# Mutations in a minibinder against a bacterial class IV adenylate cyclase

A phenylalanine on a strand of the target, a bacterial class IV adenylate cyclase, lay against the second helix of a 69-residue minibinder. All structures and effects on binding described here came from computation, and none was measured.

Target sequence: MTNIEIKARYENAARAEENLNALGAGLAGTFHQKDTYFNVDDGRLKLRELGTDEGHLIFYKREDLAGPKRSDYEIAKTEDPEALRDILSKIHGTWVEVEKTRQVWLWENVRIHLDDVKGLGQFVELEAVTEEKGIEESHQRVETLMRALEITSDQLVEGSYGDIVAAIA

Starting binder: DEFEELLEELEEILKSSNERYVVSFAGYLLRRIRKAKEDNDGEISEEDKERFARTFREQKSSYIIGDID

Here is the predicted structure of the unmutated complex.
């Protein structure tokens, strides 16, 4: 599974929504996410809890670049995230937890996330799903959205939310 | 008909799925389809049929939450 994506600090959610509506993007939903990151030698492994009966185990590798970048990932679902968290915590240990509220907007093949991350503030993420489209086309769509949302290079973030939370601990 | 198959699948998701993102995505697509019909006198164009089917196919094999942060 491959995304072309960016993350940026972005503290004007109303302006983002206004610009997204003007582009014809639509709000698909709002979700609470609790992510637990486990110690692994390569890549990132986390469990995303969406509720007591729904979790996603996510393994991914991503370049630490500020601009549009490729992310390769695998996802396994679980109906018992608490048990999986306990098992993986015993095997690997955990190093950070991240909690956020995420609005998911959709435009073309791009998911647009308006995030309010506990303890960190507000961010925007652009994720172009590349499974059925070329990587070059996805880069262009992400760049189009960066211009439409007026995202500048000084807002771009290279690391994961887990990296950011851990750095201020 | 690919569009009719899409509509049947979206309705089944809303009826029986417990996956929050999948249910939310299905609801979103049905709202967009309803809006497209309302804007076109109760009909949906062949371009819109193709667009909605493409959106569903592109998200079907990746989770709506294929976000990794």
């Amino acid at each position: 599974m491959t995304n072309i994506e960016i993350k940026a600090r972005y503290e004007n959610a109303a302006r983002a929504e206004e610009n997204l509506n003007a582009l014809g993007a639509g709000l698909a939903g709002t979700f609470h996410q609790k992510d637990t990151y486990f110690n692994v030698d390569d890549g990132r492994l986390k469990l995303r809890e969406l509720g007591t009966d729904e979790g996603h185990l996510i393994f991914y590798k991503r370049e630490d670049l500020a601009g549009p970048k490729r992310s390769d990932y695998e996802i396994a679902k679980t109906e018992d995230p608490e048990a999986l968290r306990d098992i993986l915590s015993k095997i690997h240990g955990t190093w950070v937890e991240v909690e956020k509220t995420r609005q998911v907007w959709l435009w073309e093949n791009v998911r647009i996330h308006l995030d309010d991350v506990k303890g960190l503030g507000q961010f925007v993420e652009l994720e172009a799903v590349t499974e059925e489209k070329g990587i070059e086309e996805s880069h262009q769509r992400v760049e189009t959205l960066m211009r439409a949302l007026e995202i500048t290079s000084d807002q771009l973030v290279e690391g994961s939310y887990g990296d950011i939370v851990a750095a201020i601990a | 008909d690919e569009f009719e198959e899409l509509l049947e699948e979206l309705e089944e998701i809303l009826k029986s799925s417990n996956e929050r993102y999948v249910v939310s995505f299905a609801g979103y697509l049905l709202r967009r389809i309803r809006k497209a019909k309302e804007d076109n006198d109760g009909e949906i164009s062949e371009e819109d049929k193709e667009r909605f089917a493409r959106t569903f196919r592109e998200q079907k094999s990746s989770y709506i939450i294929g976000d990794i942060d």

That phenylalanine, F31, touched binder R20, Y21 and S24. Further along helix 2, F25 and Y28 covered target L106, with Y28 also lying over G26 and A28. The binder's acidic tail reached a charged region containing target R48 and R102. This design served as the first lead.

## Trial 1: R20Q and G66E

R20Q with G66E left predicted binding essentially unchanged, and neither was kept. Glutamine 20 gave up salt bridges to target D53 and E54 but still touched F31 and hydrogen-bonded to L50 and E54. In the tail, E66 traded a backbone bond to target N3 for a hydrogen bond to Y73.

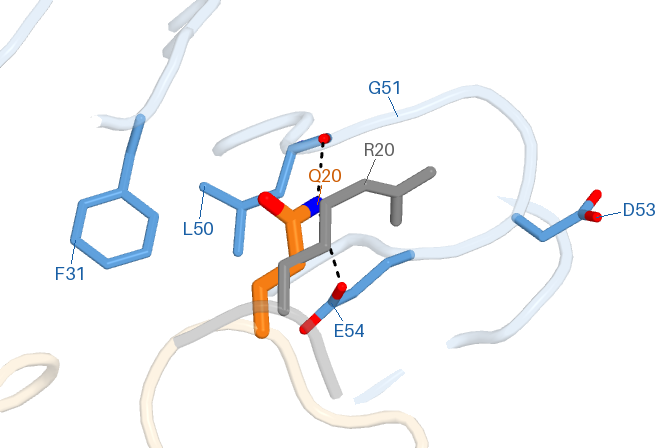
R20Q (old side chain gray, new orange) beside target F31, L50, D53 and E54 (blue). Here and below, any dashes link polar atoms that lie close in one sampled model; a bond that most other predictions lack is treated as absent in the text.

## Trial 2: Y28F and Y63G

Y28F and Y63G improved predicted binding and produced the current lead. Without its hydroxyl, ring 28 retained target G26, A28 and L106 and added L27, while position 63 lost a backbone bond to target R111. A nonpolar ring may suit this hydrophobic patch better, although either mutation could have contributed.

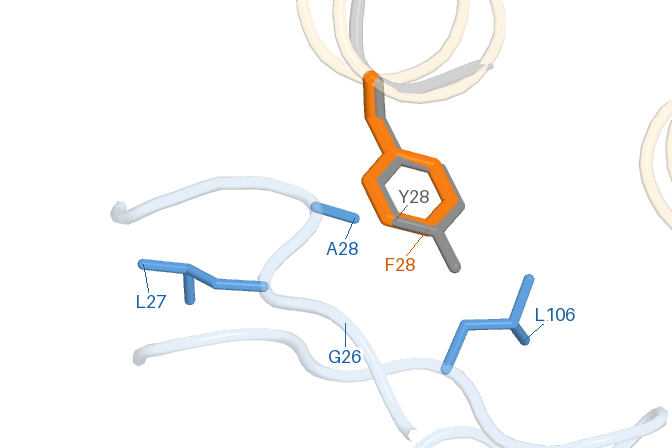
Y28F with target G26, L27, A28 and L106.

## Trial 3: R20N and F28V

Predicted binding was greatly reduced by R20N with F28V, so both were dropped. The complex could not be modelled reliably. Valine may be too short to span target G26 to L106, and asparagine cannot reproduce arginine's salt bridges to D53 and E54.

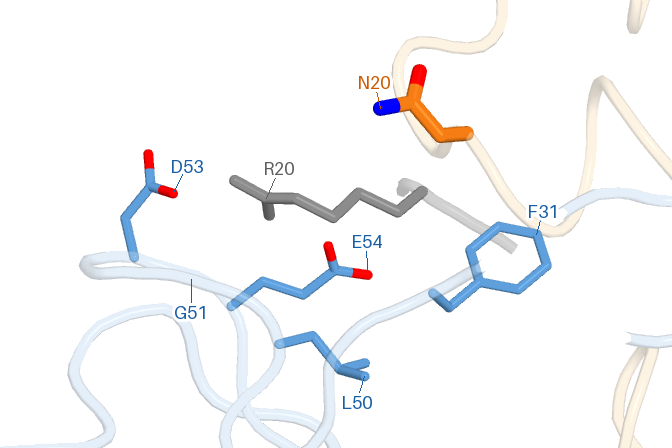
R20N near target F31, L50, D53 and E54.

## Trial 4: S24E and T55S

S24E and T55S sharply reduced predicted binding and were discarded. No dependable placement emerged. In the current lead, S24 sat against target F31, whereas T55 in helix 3 only grazed L106, making a larger, charged residue at 24 the likelier cause.

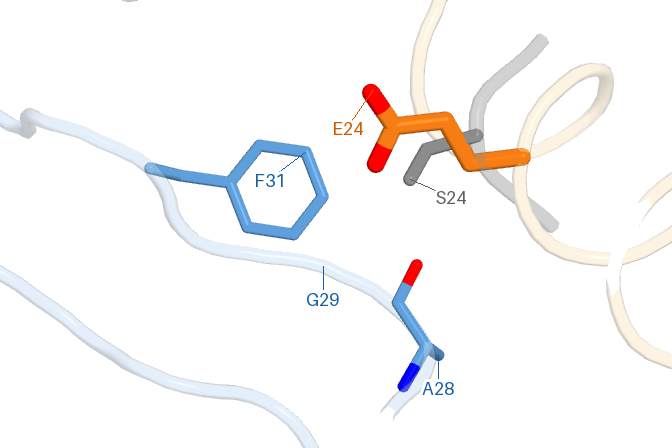
S24E beside target A28, G29 and F31.

## Trial 5: S24D, F28L and T55F

With S24D, F28L and T55F, predicted binding was much reduced, and the current lead stood. The binder's position was uncertain. A carboxylate beside target F31, loss of the ring over G26 and A28, or added bulk near L106 could each have been responsible.

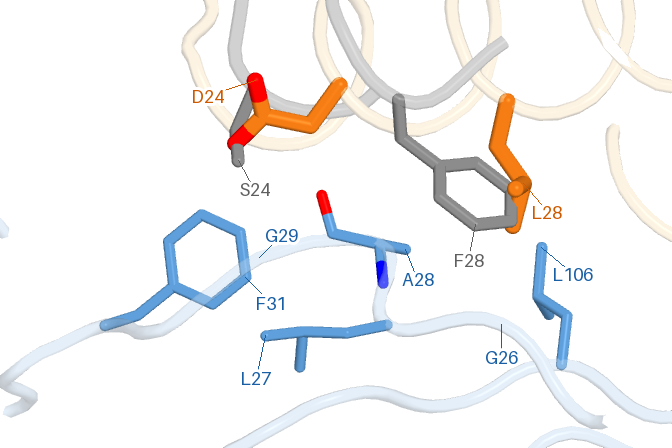
F28L and S24D with target G26, A28, F31 and L106.

## Trial 6: R20W and I68Q

R20W plus I68Q strongly reduced predicted binding and was rejected. No trustworthy complex was obtained. Tryptophan removed the charge facing target D53 and E54, while glutamine made polar a tail side chain that had rested against target Y60 and Y73. Either loss may have mattered.

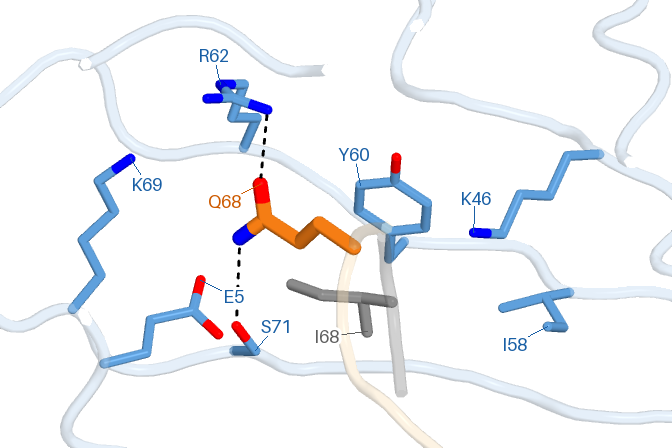
I68Q among target K46, I58, Y60 and R62.

## Trial 7: Y21F, I65A and D67V

Predicted binding stayed about level with Y21F, I65A and D67V, which were not adopted. F21 lost the hydrogen bond to target Q33 but reached V104, and position 65 remained peripheral. V67 exchanged salt bridges with target R48 and R102 for nonpolar contact with Y73 and I75, so gains may have offset losses.

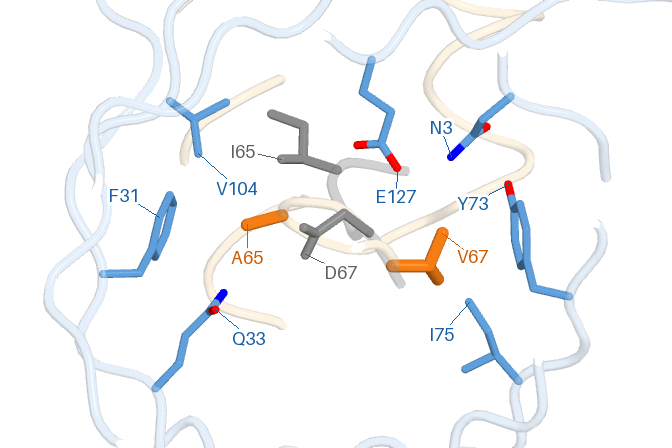
D67V and I65A with target Q33, Y73 and I75.

## Trial 8: I65W and G66E

I65W and G66E made little difference to predicted binding, leaving the current lead in place. Despite its size, W65 only brushed target H56. E66 again hydrogen-bonded to target Y73, and also touched I75, without evident net benefit.

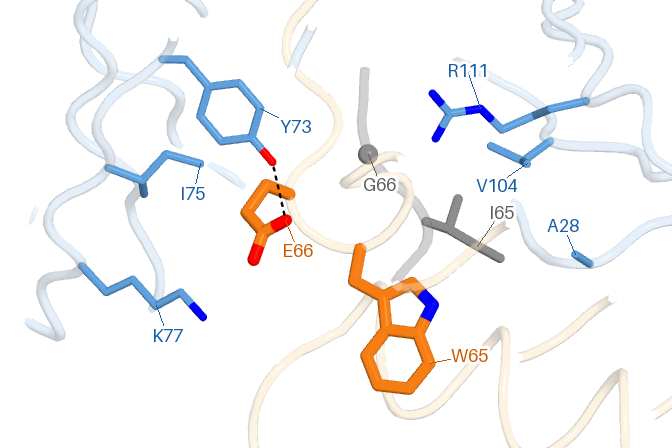
G66E and I65W near target Y73, I75, K77 and R111.

## Trial 9: Y21H and D69I

Y21H with D69I reduced predicted binding and was set aside. Histidine kept target F31 but lost the bond to Q33. The binder's terminal residue moved to target Y60 and Y73, surrendering salt bridges to K7 and R62 and its hydrogen bonds. The new hydrophobic contact apparently did not repay these polar losses.

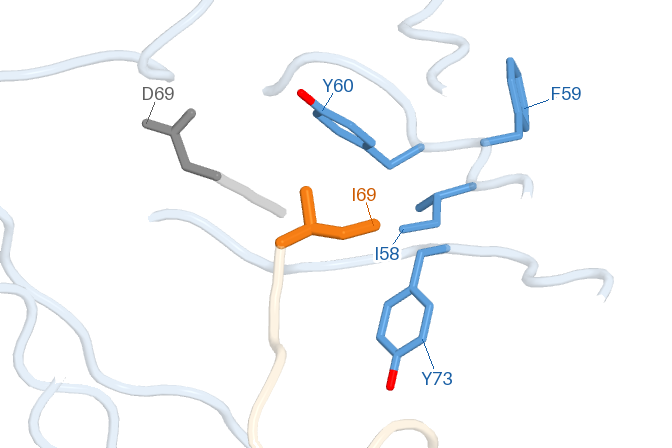
D69I by target I58, Y60 and Y73, with the old binder laid onto the new pose.

## Trial 10: Y21E, S61A and I64L

Predicted binding was improved by Y21E, S61A and I64L, and all three entered the current lead. E21 preserved contact with target F31 and the hydrogen bond to Q33 while adding L50; glutamate offers both a short aliphatic stem and an acceptor tip. A61 remained marginal at target M1, and L64 lost a backbone bond to R111. These contacts did not clearly explain the gain.

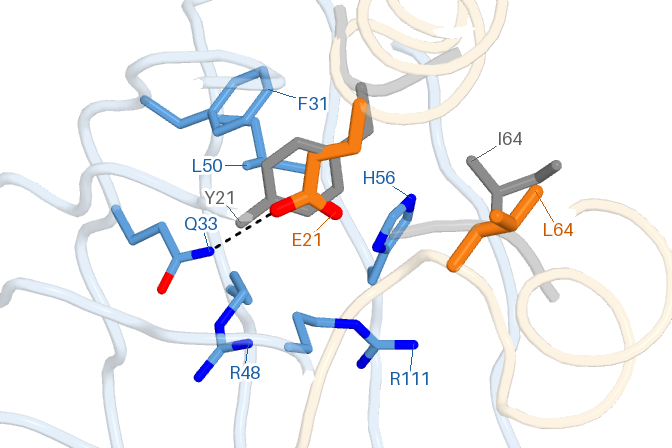
Y21E and I64L with target F31, Q33, L50 and R111.

## Trial 11: E19Q and F28Q

E19Q and F28Q reduced predicted binding severely and were not retained. The model gave no reliable arrangement. Glutamine 19 lacked the charge that had paired with target K77, and a polar amide at 28 was probably a poor match for L27, A28 and L106.

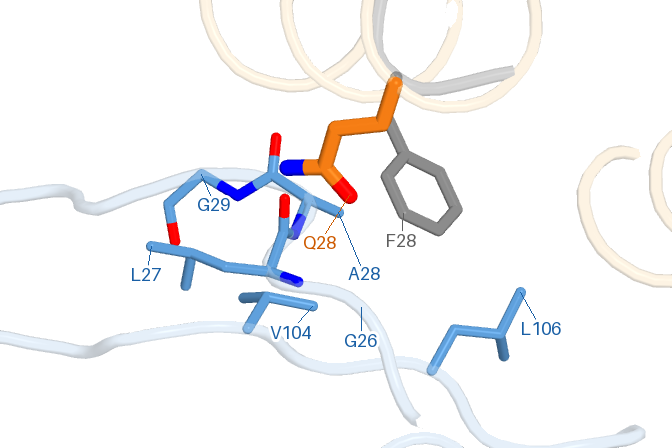
F28Q by target G26, L27, A28 and L106, with the variant laid onto the earlier design's pose.

## Trial 12: E21Y and F28Y

Restoring two tyrosines through E21Y and F28Y reduced predicted binding, so the current lead held. Y21 reached target V104 but lost L50 and Q33. Y28 touched the same residues as phenylalanine, so any cost of its hydroxyl was not visible in the contacts.

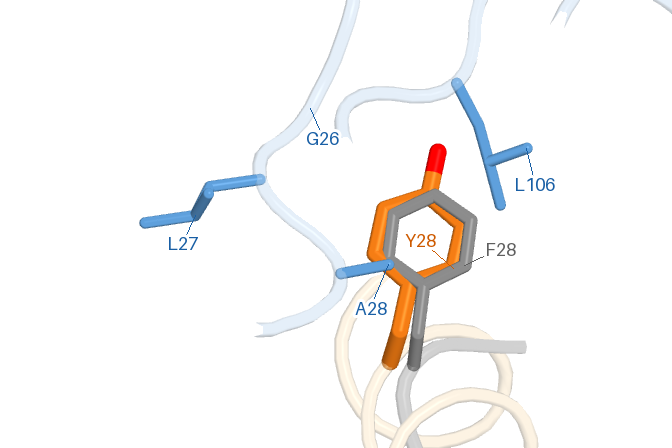
F28Y against target G26, L27, A28 and L106.

## Trial 13: R20S and I65G

R20S and I65G improved predicted binding and were carried forward. Serine hydrogen-bonded to target E54 but relinquished F31, L50 and the salt bridges, while G65 left target H56. Elsewhere, binder F25, R57 and E58 gained interactions with target V104, E131 and T130, respectively. Smaller side chains may have let both helices settle more favorably.

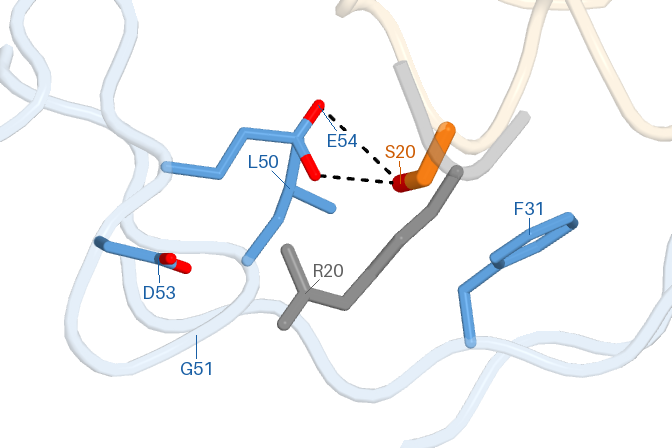
R20S beside target F31, L50, D53 and E54.

## Trial 14: I44V and E58R

Predicted binding was heavily reduced with I44V and E58R, and neither was kept. Position 44 had no stable target contact in either form. In helix 3, E58 had touched target M1 and V129 and hydrogen-bonded to T130 and E131. Arginine instead lay by N109, near the like-charged R141, and the binder shifted, suggesting that the charge reversal was responsible.

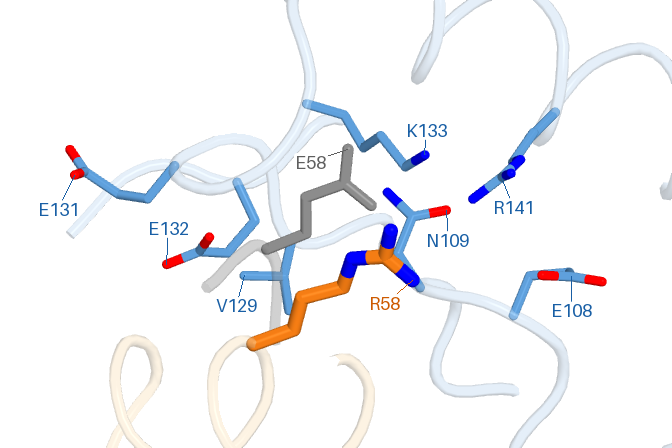
E58R among target N109, V129, E131 and R141.

## Trial 15: E19D and Q59F

E19D with Q59F reduced predicted binding and was dropped. The shorter acid at 19 retained target K77 but lost R70 and H56 and sat near the negative E54. F59 lacked glutamine's hydrogen bond to the target N109 backbone. Both mutations plausibly carried a cost.

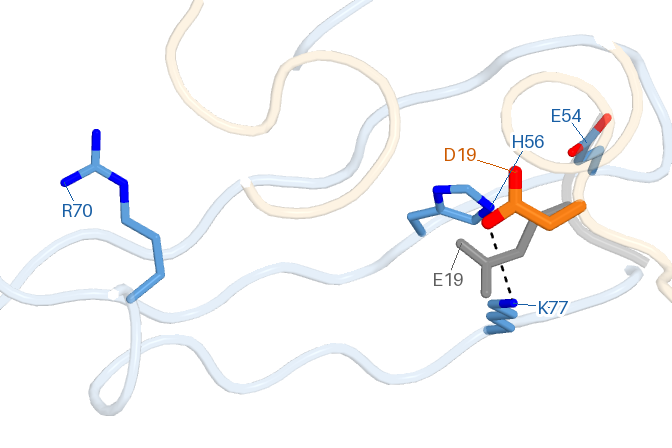
E19D with target E54, H56, R70 and K77.

## Trial 16: E19D, S24A and D67V

Combining E19D, S24A and D67V reduced predicted binding, and the current lead remained. D19 again lost target R70 and approached E54, while A24 still touched F31. V67 abandoned salt bridges to target R102 and R111 for I58, Y73 and I75, and the binder moved. The recurrence cast suspicion on E19D without isolating it.

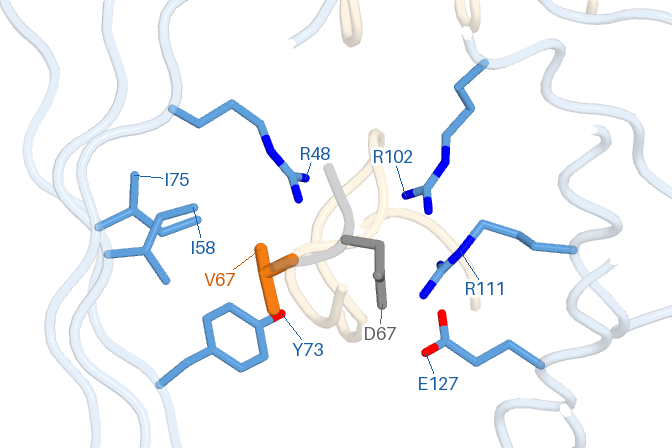
D67V among target I58, Y73, I75, R102 and R111.

## Trial 17: E21Y and L64I

Predicted binding was reduced by E21Y and L64I, which were rejected. Tyrosine exchanged target L50 and Q33 for V104 and R111, while I64 only skimmed K77. The binder shifted, and its R54 lost a salt bridge to target E137. As in trial 12, glutamate seemed the better fit at 21.

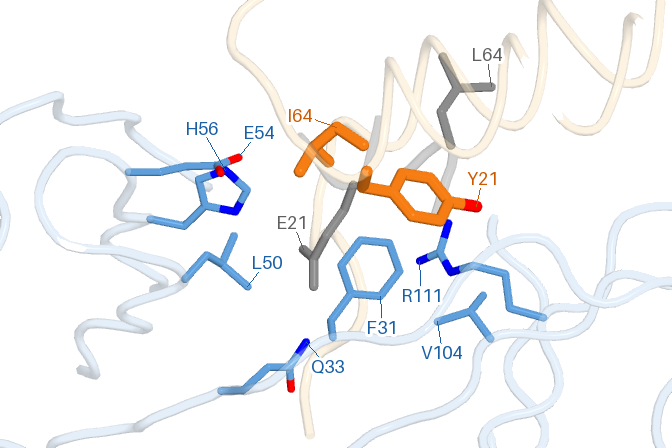
E21Y and L64I with target F31, Q33, L50, V104 and R111.

## The final design and what the predictions favored

The best design came from trial 13 and had far better predicted binding than the start, with a confidently modelled interface. It carried R20S, Y21E, Y28F, S61A, Y63G, I64L and I65G.

Final binder: DEFEELLEELEEILKSSNESEVVSFAGFLLRRIRKAKEDNDGEISEEDKERFARTFREQKASGLGGDID

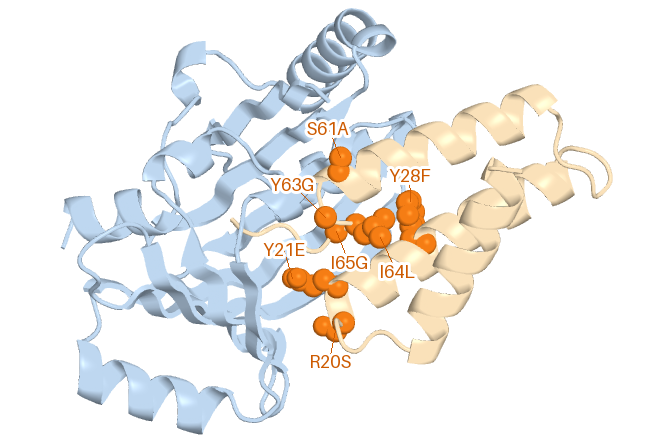
The final complex, with target pale blue, binder pale orange and mutated side chains as orange spheres.

Because mutations always came in groups, preferences at single positions remain inferences. On binder helix 2, the predictions favored phenylalanine at 28, beside F25, over target A28 and L106; a small, neutral residue at 24 against F31; and glutamate at 21 reaching L50 and Q33. Serine sufficed at 20, while glutamate at 19 spanned target R70 and K77. On helix 3, they favored the hydrogen-bonding E58 and Q59, facing target T130 and N109. The tail tolerated more variation, although the best design kept D67 and D69 near target R48 and R102.

The predictions argued against nonaromatic residues at binder position 28, acids at 24, arginine at 58, a shortened acid at 19 and a return to tyrosine at 21.